The target was PurS, a subunit of the purine biosynthesis enzyme phosphoribosylformylglycinamidine synthase, from Thermotogae. Its site comprised a largely acidic helical face, a neighbouring strand and nearby loops, and the binder was an antibody Fv.

Target sequence: MKIYRFEALITLKNGILDPQGAATQKVLKRLNYKIDNVRFGKLITFDLEAENEEDAKKIAEEITYNSLINPVLENYELKLLETRELEK

Starting design: VH: QVQLQQPGAELVRPGASVKLSCKASGYSFTPYSINWFKQRPDQGLEWIGRIFPLYDETHYNQKFKDKAILTVDRSSSTAYMQLSSLTSEDSAVYYCTRLEYINGGGRYFDYWGQGTSVTVSS VL: DVVMTQTPLSLPVSLGDQASISCRSSQTYLYGNAGIDVHWYLQKPGQSPKLLIYKNSNRASGVPDRFSGSGSGTDFTLKISRVEAEDLGVYFCSQDLQDPLTFGGGTKLEIK

All structures and binding outcomes here were computed, with no measurements behind them. H: and L: mark the antibody's heavy and light chains, each numbered sequentially, and residues without a prefix belong to PurS.

The first variant combined H:G104M with L:G32V. H:Gly104, in CDR-H3, made a backbone-to-backbone hydrogen bond with Tyr76, and L:Gly32, in CDR-L1, grazed Gly15. Carrying both mutations, the binder was predicted to be severely impaired relative to the starting design. It could not be placed reliably on PurS. Larger residues may have strained these loops, but neither mutation was tested alone.

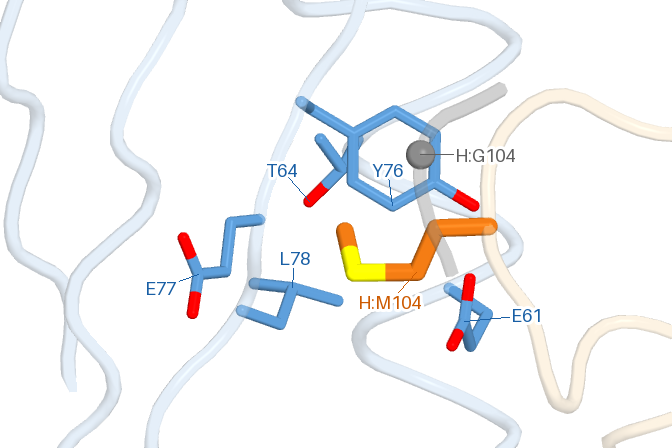
H:G104M laid onto the earlier pose near Tyr76 and Leu78, with the old residue gray, the new one orange and target residues blue. Only one of the repeated predictions is pictured each time, with dashes for its possible hydrogen bonds; the text goes by what most predictions agree on, which may be fewer bonds.

H:P31A replaced a CDR-H1 proline that rested against Asp55, Lys58 and Ile59. In this variant, modelled recognition of PurS was poorer than in the starting design. No dependable pose emerged, though losing the ring may have cost both contact surface and loop rigidity in this background.

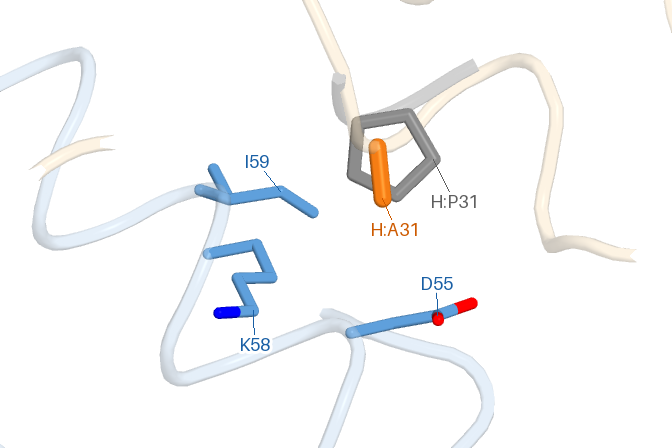
H:P31A beside Asp55, Lys58 and Ile59.

H:Y101R came with L:N33L. H:Tyr101, in CDR-H3, lay against Glu61, Glu62 and Tyr65 and hydrogen-bonded to Glu62 and Asn66, while L:Asn33 only brushed Gly15. Computed binding was far weaker than that of the starting design, and the pose was unresolved. Arginine's charge would seem to suit the glutamates, but it probably could not replace a ring that both packed and hydrogen-bonded. The light-chain mutation may also have contributed.

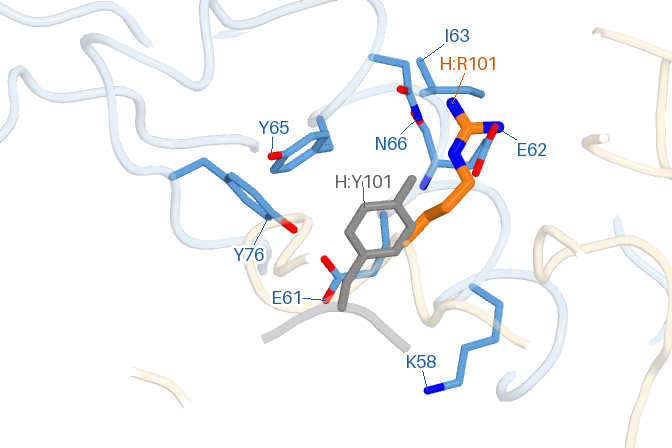
H:Y101R laid onto the earlier pose among Glu61, Glu62, Tyr65 and Asn66.

L:G32Q and L:A34V altered CDR-L1, where L:Gly32 skimmed Gly15 and L:Ala34 sat against Gly15 and Ile16. The predicted outcome against the starting design was a gain, and this variant became the current lead. L:Gln32 made no lasting contact, but L:Val34 packed against Ile16, as L:Tyr31 now did too. Better nonpolar cover for Ile16 plausibly explained the pair's benefit.

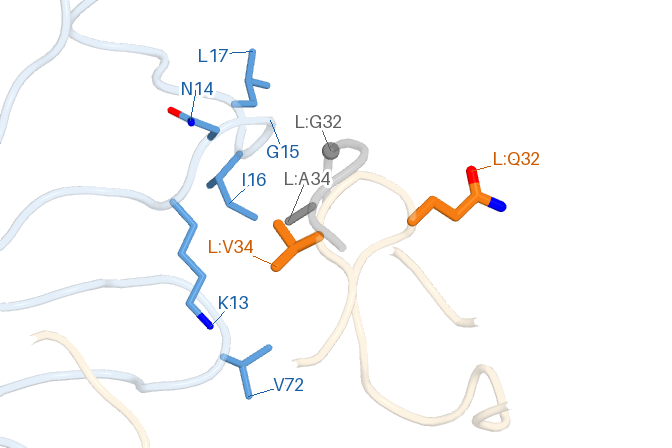
L:A34V and L:G32Q near Lys13, Gly15 and Ile16.

H:Y32E changed a CDR-H1 tyrosine that leaned on Lys58. With this mutation, expected binding was greatly impaired relative to the current lead. No credible pose remained. Although glutamate can pair with lysine, it likely gave up the ring's packing and brought negative charge close to Glu54.

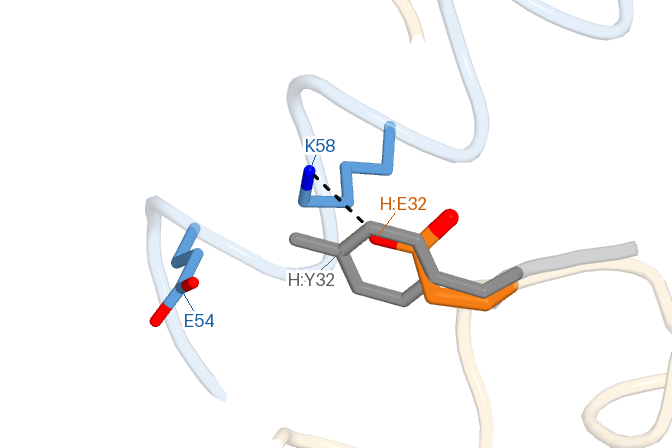
H:Y32E with Glu54 and Lys58.

H:P31A was next paired with L:D96F. H:Pro31 touched Asp55 and Lys58, and L:Asp96, in CDR-L3, had a backbone hydrogen bond to Tyr65. Predicted recognition improved over the current lead, and both mutations were carried forward. H:Ala31 kept only Asp55, and L:Phe96 scarcely reached Tyr65. Elsewhere, H:Arg50 gained a hydrogen bond to Asn66, H:Phe52 reached Ile59, and L:Leu97 formed a backbone hydrogen bond to Tyr65, while the bonds from H:Gly104 to Tyr76 and H:Arg107 to Tyr65 disappeared. The interface seemed to have resettled. Since H:P31A alone had hurt the starting design, the benefit probably depended on L:D96F or the altered background.

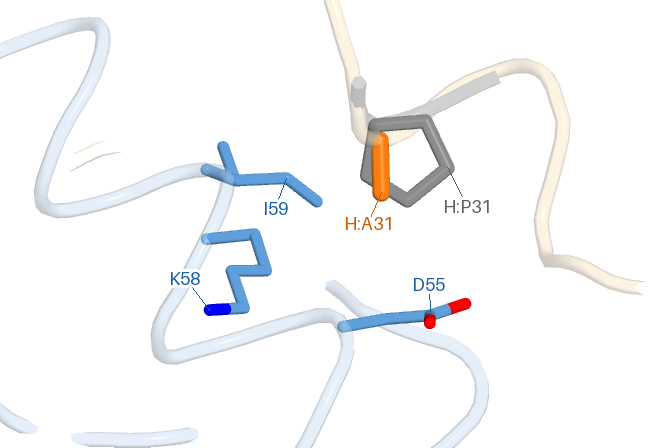
H:P31A shown with Asp55, Lys58 and Ile59.

H:R50M and L:Y29F replaced the CDR-H2 arginine bonded to Asn66 and a CDR-L1 tyrosine lying against Val72. This variant's computed binding was much weaker than the current lead's, and its placement was uncertain. Methionine could supply neither arginine's hydrogen bond nor its positive charge, a plausible cause that could not be separated from the loss of the tyrosine hydroxyl.

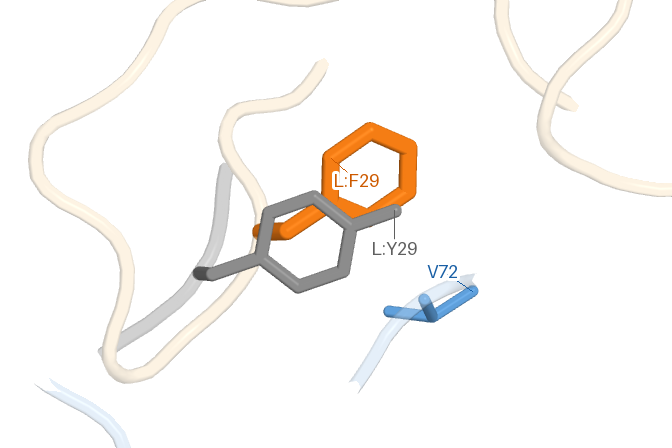
L:Y29F beside Val72.

H:G104R was combined with L:Y31V. By then H:Gly104 only grazed Tyr76, while L:Tyr31 covered Ile16. Against the current lead, the predicted result was a loss. H:Arg104 formed a salt bridge with Glu77, and L:Val31 met Leu73 instead of Ile16. The new charge pair may not have made up for the missing aromatic packing.

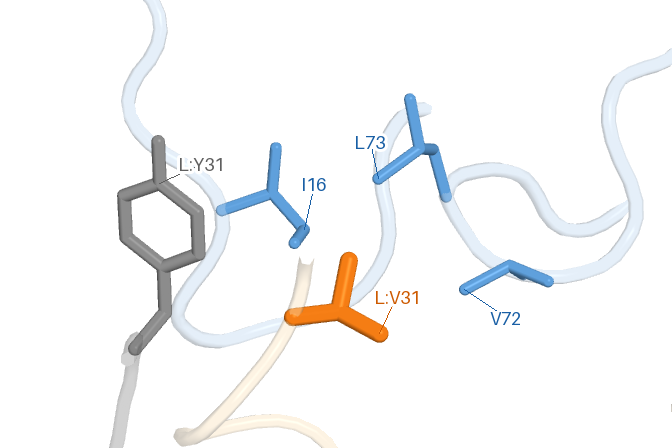
L:Y31V near Ile16, Val72 and Leu73, with the old binder laid onto the new pose.

L:V34G removed a side chain that contacted Lys13 and Ile16. Modelled binding was essentially unchanged, and the current lead kept its valine. L:Gly34 merely brushed Asn14, suggesting that valine's own packing was dispensable at this stage.

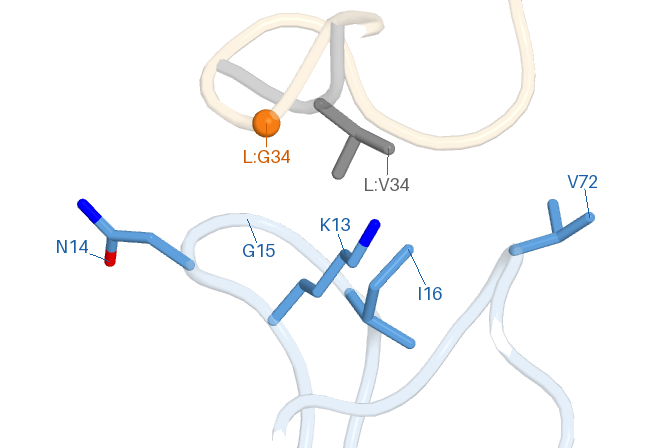
L:V34G near Lys13, Asn14 and Ile16.

L:L97P changed the CDR-L3 leucine that nestled against Pro71 and Val72 and made a backbone hydrogen bond to Tyr65. Predicted recognition was poorer than in the current lead. L:Pro97 retained only Val72, although H:Gly104 and H:Arg107 recovered their bonds to Tyr76 and Tyr65. Proline's shorter reach and constrained backbone, which lacks an amide hydrogen, probably suited this spot less well.

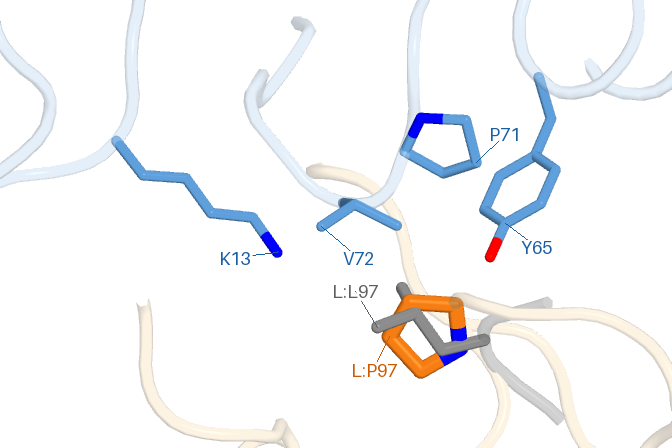
L:L97P with Tyr65, Pro71 and Val72.

H:F52L replaced a CDR-H2 ring spanning Ile59 and Glu62. Binding was computed to be weaker than that of the current lead. H:Leu52 held on to Glu62 but lost Ile59, so the smaller side chain apparently covered too little of the helix.

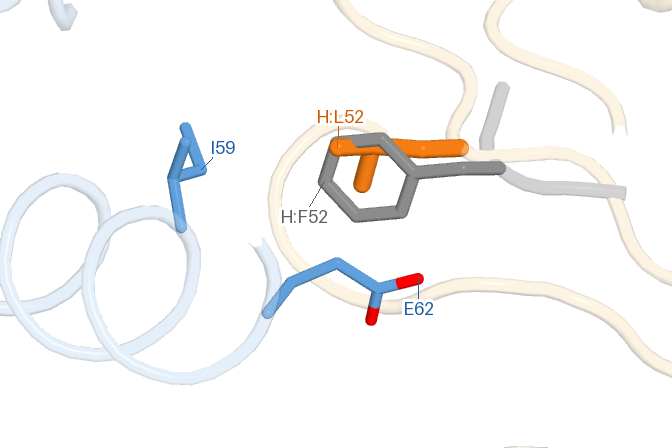
H:F52L beside Ile59 and Glu62.

H:E57N neutralized a CDR-H2 glutamate with no persistent target contact. The expected outcome relative to the current lead was a gain, and the mutation was kept. H:Asn57 made no steady contact either. The glutamate had been close to Glu62 in the starting design, so reduced repulsion from the acidic helix was a reasonable inference.

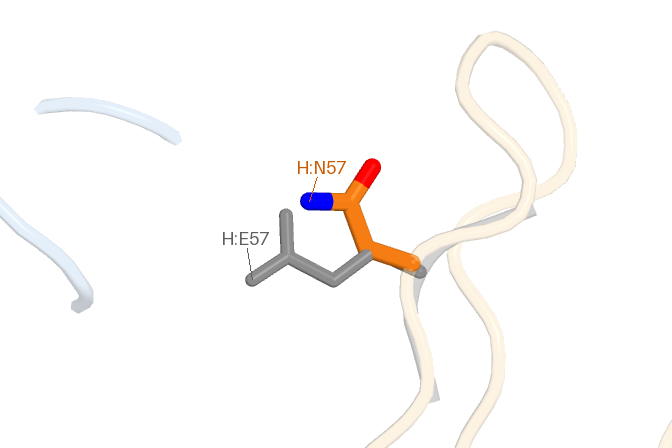
H:E57N, with no target residue close enough to draw.

L:Y29H changed a tyrosine that no longer touched PurS consistently. Carrying it, the binder was about level with the current lead in predicted binding, and the mutation was not retained. L:His29 also lacked a stable contact, consistent with a position that had become peripheral.

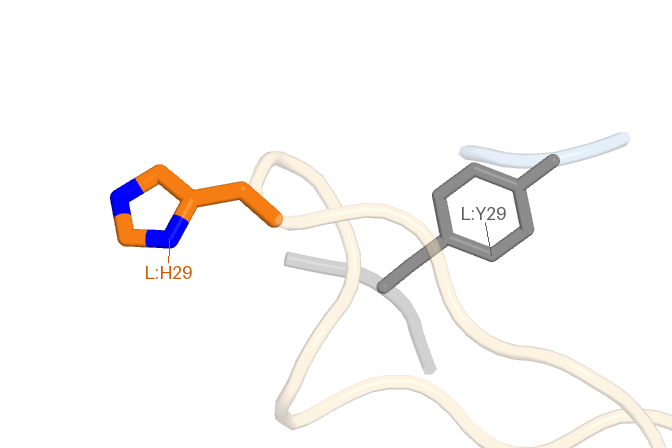
L:Y29H, with the old binder laid onto the new pose and no target residue near enough to draw.

H:Y101H came with L:F96M. H:Tyr101 still engaged Glu61, Glu62, Tyr65 and Asn66, while L:Phe96 skimmed Tyr65. Modelled recognition fell below that of the current lead. H:His101 kept its packing against Glu61 and Tyr65 and its hydrogen bond to Glu62, but lost the Glu62 packing and the Asn66 bond. Hydrogen bonds involving backbone atoms appeared from L:Met96 to Tyr65, H:Asn103 to Leu78 and H:Gly104 to Tyr76. These may not have offset the smaller ring, although neither mutation was isolated.

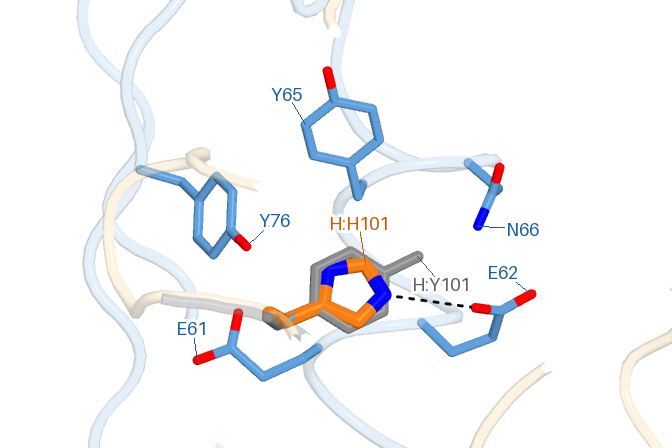
H:Y101H among Glu61, Glu62, Tyr65 and Asn66.

H:G104E and L:L30F replaced the glycine grazing Tyr76 and a CDR-L1 leucine without regular target contact. Predicted binding was on par with the current lead, which stayed in place. Neither new side chain engaged PurS steadily, and glycine was evidently not essential at H:104 in this background.

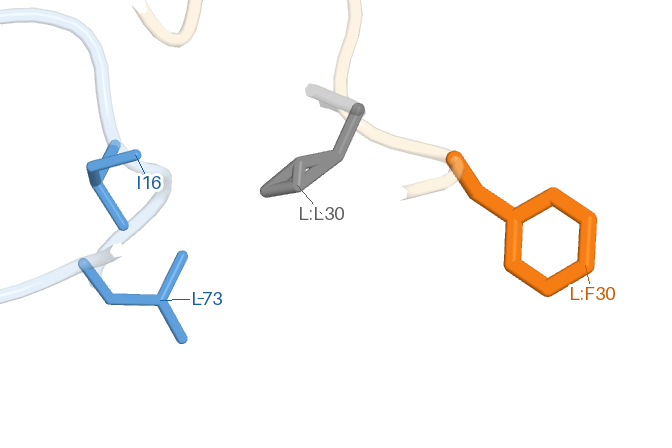
L:L30F with Ile16 and Leu73.

The best design carried H:P31A, H:E57N, L:G32Q, L:A34V and L:D96F. It was predicted to bind far better than the start, with moderate confidence in its modelled interface.

Final design: VH: QVQLQQPGAELVRPGASVKLSCKASGYSFTAYSINWFKQRPDQGLEWIGRIFPLYDNTHYNQKFKDKAILTVDRSSSTAYMQLSSLTSEDSAVYYCTRLEYINGGGRYFDYWGQGTSVTVSS VL: DVVMTQTPLSLPVSLGDQASISCRSSQTYLYQNVGIDVHWYLQKPGQSPKLLIYKNSNRASGVPDRFSGSGSGTDFTLKISRVEAEDLGVYFCSQFLQDPLTFGGGTKLEIK

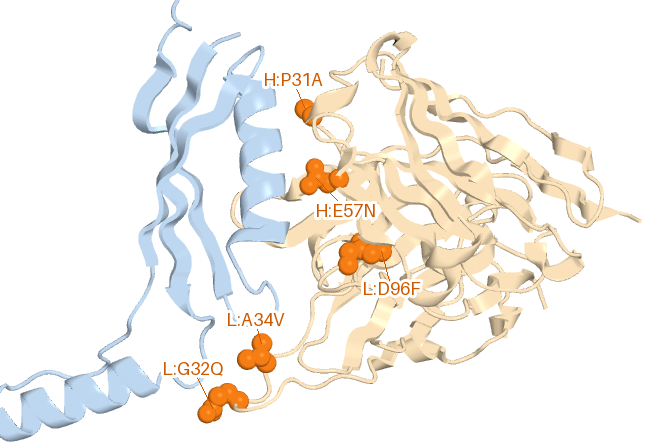
The final complex, with PurS pale blue, the antibody pale orange and side chains that differ from the start as orange spheres.

Overall, the predictions favored aromatic side chains along the helical face: H:Tyr101 across Glu61, Glu62 and Tyr65 with a hydrogen bond reaching Asn66, H:Phe52 over Ile59 and Glu62, and H:Tyr32 against Lys58. Polar support came from H:Arg50 at Asn66 and from two pairings never varied, H:Glu100 with Lys58 and H:Ser28 with Asp55. On the light chain, they favored leucine at L:97 against Pro71 and Val72, with its backbone bond to Tyr65. Nonpolar contact with Ile16 was also present, though L:Val34 itself was dispensable. The things to avoid were acidic residues at H:32 and H:57, proline at L:97, and replacing the helix-facing rings with smaller or charged side chains. New salt bridges or hydrogen bonds along the strand did not rescue variants that gave up packing elsewhere.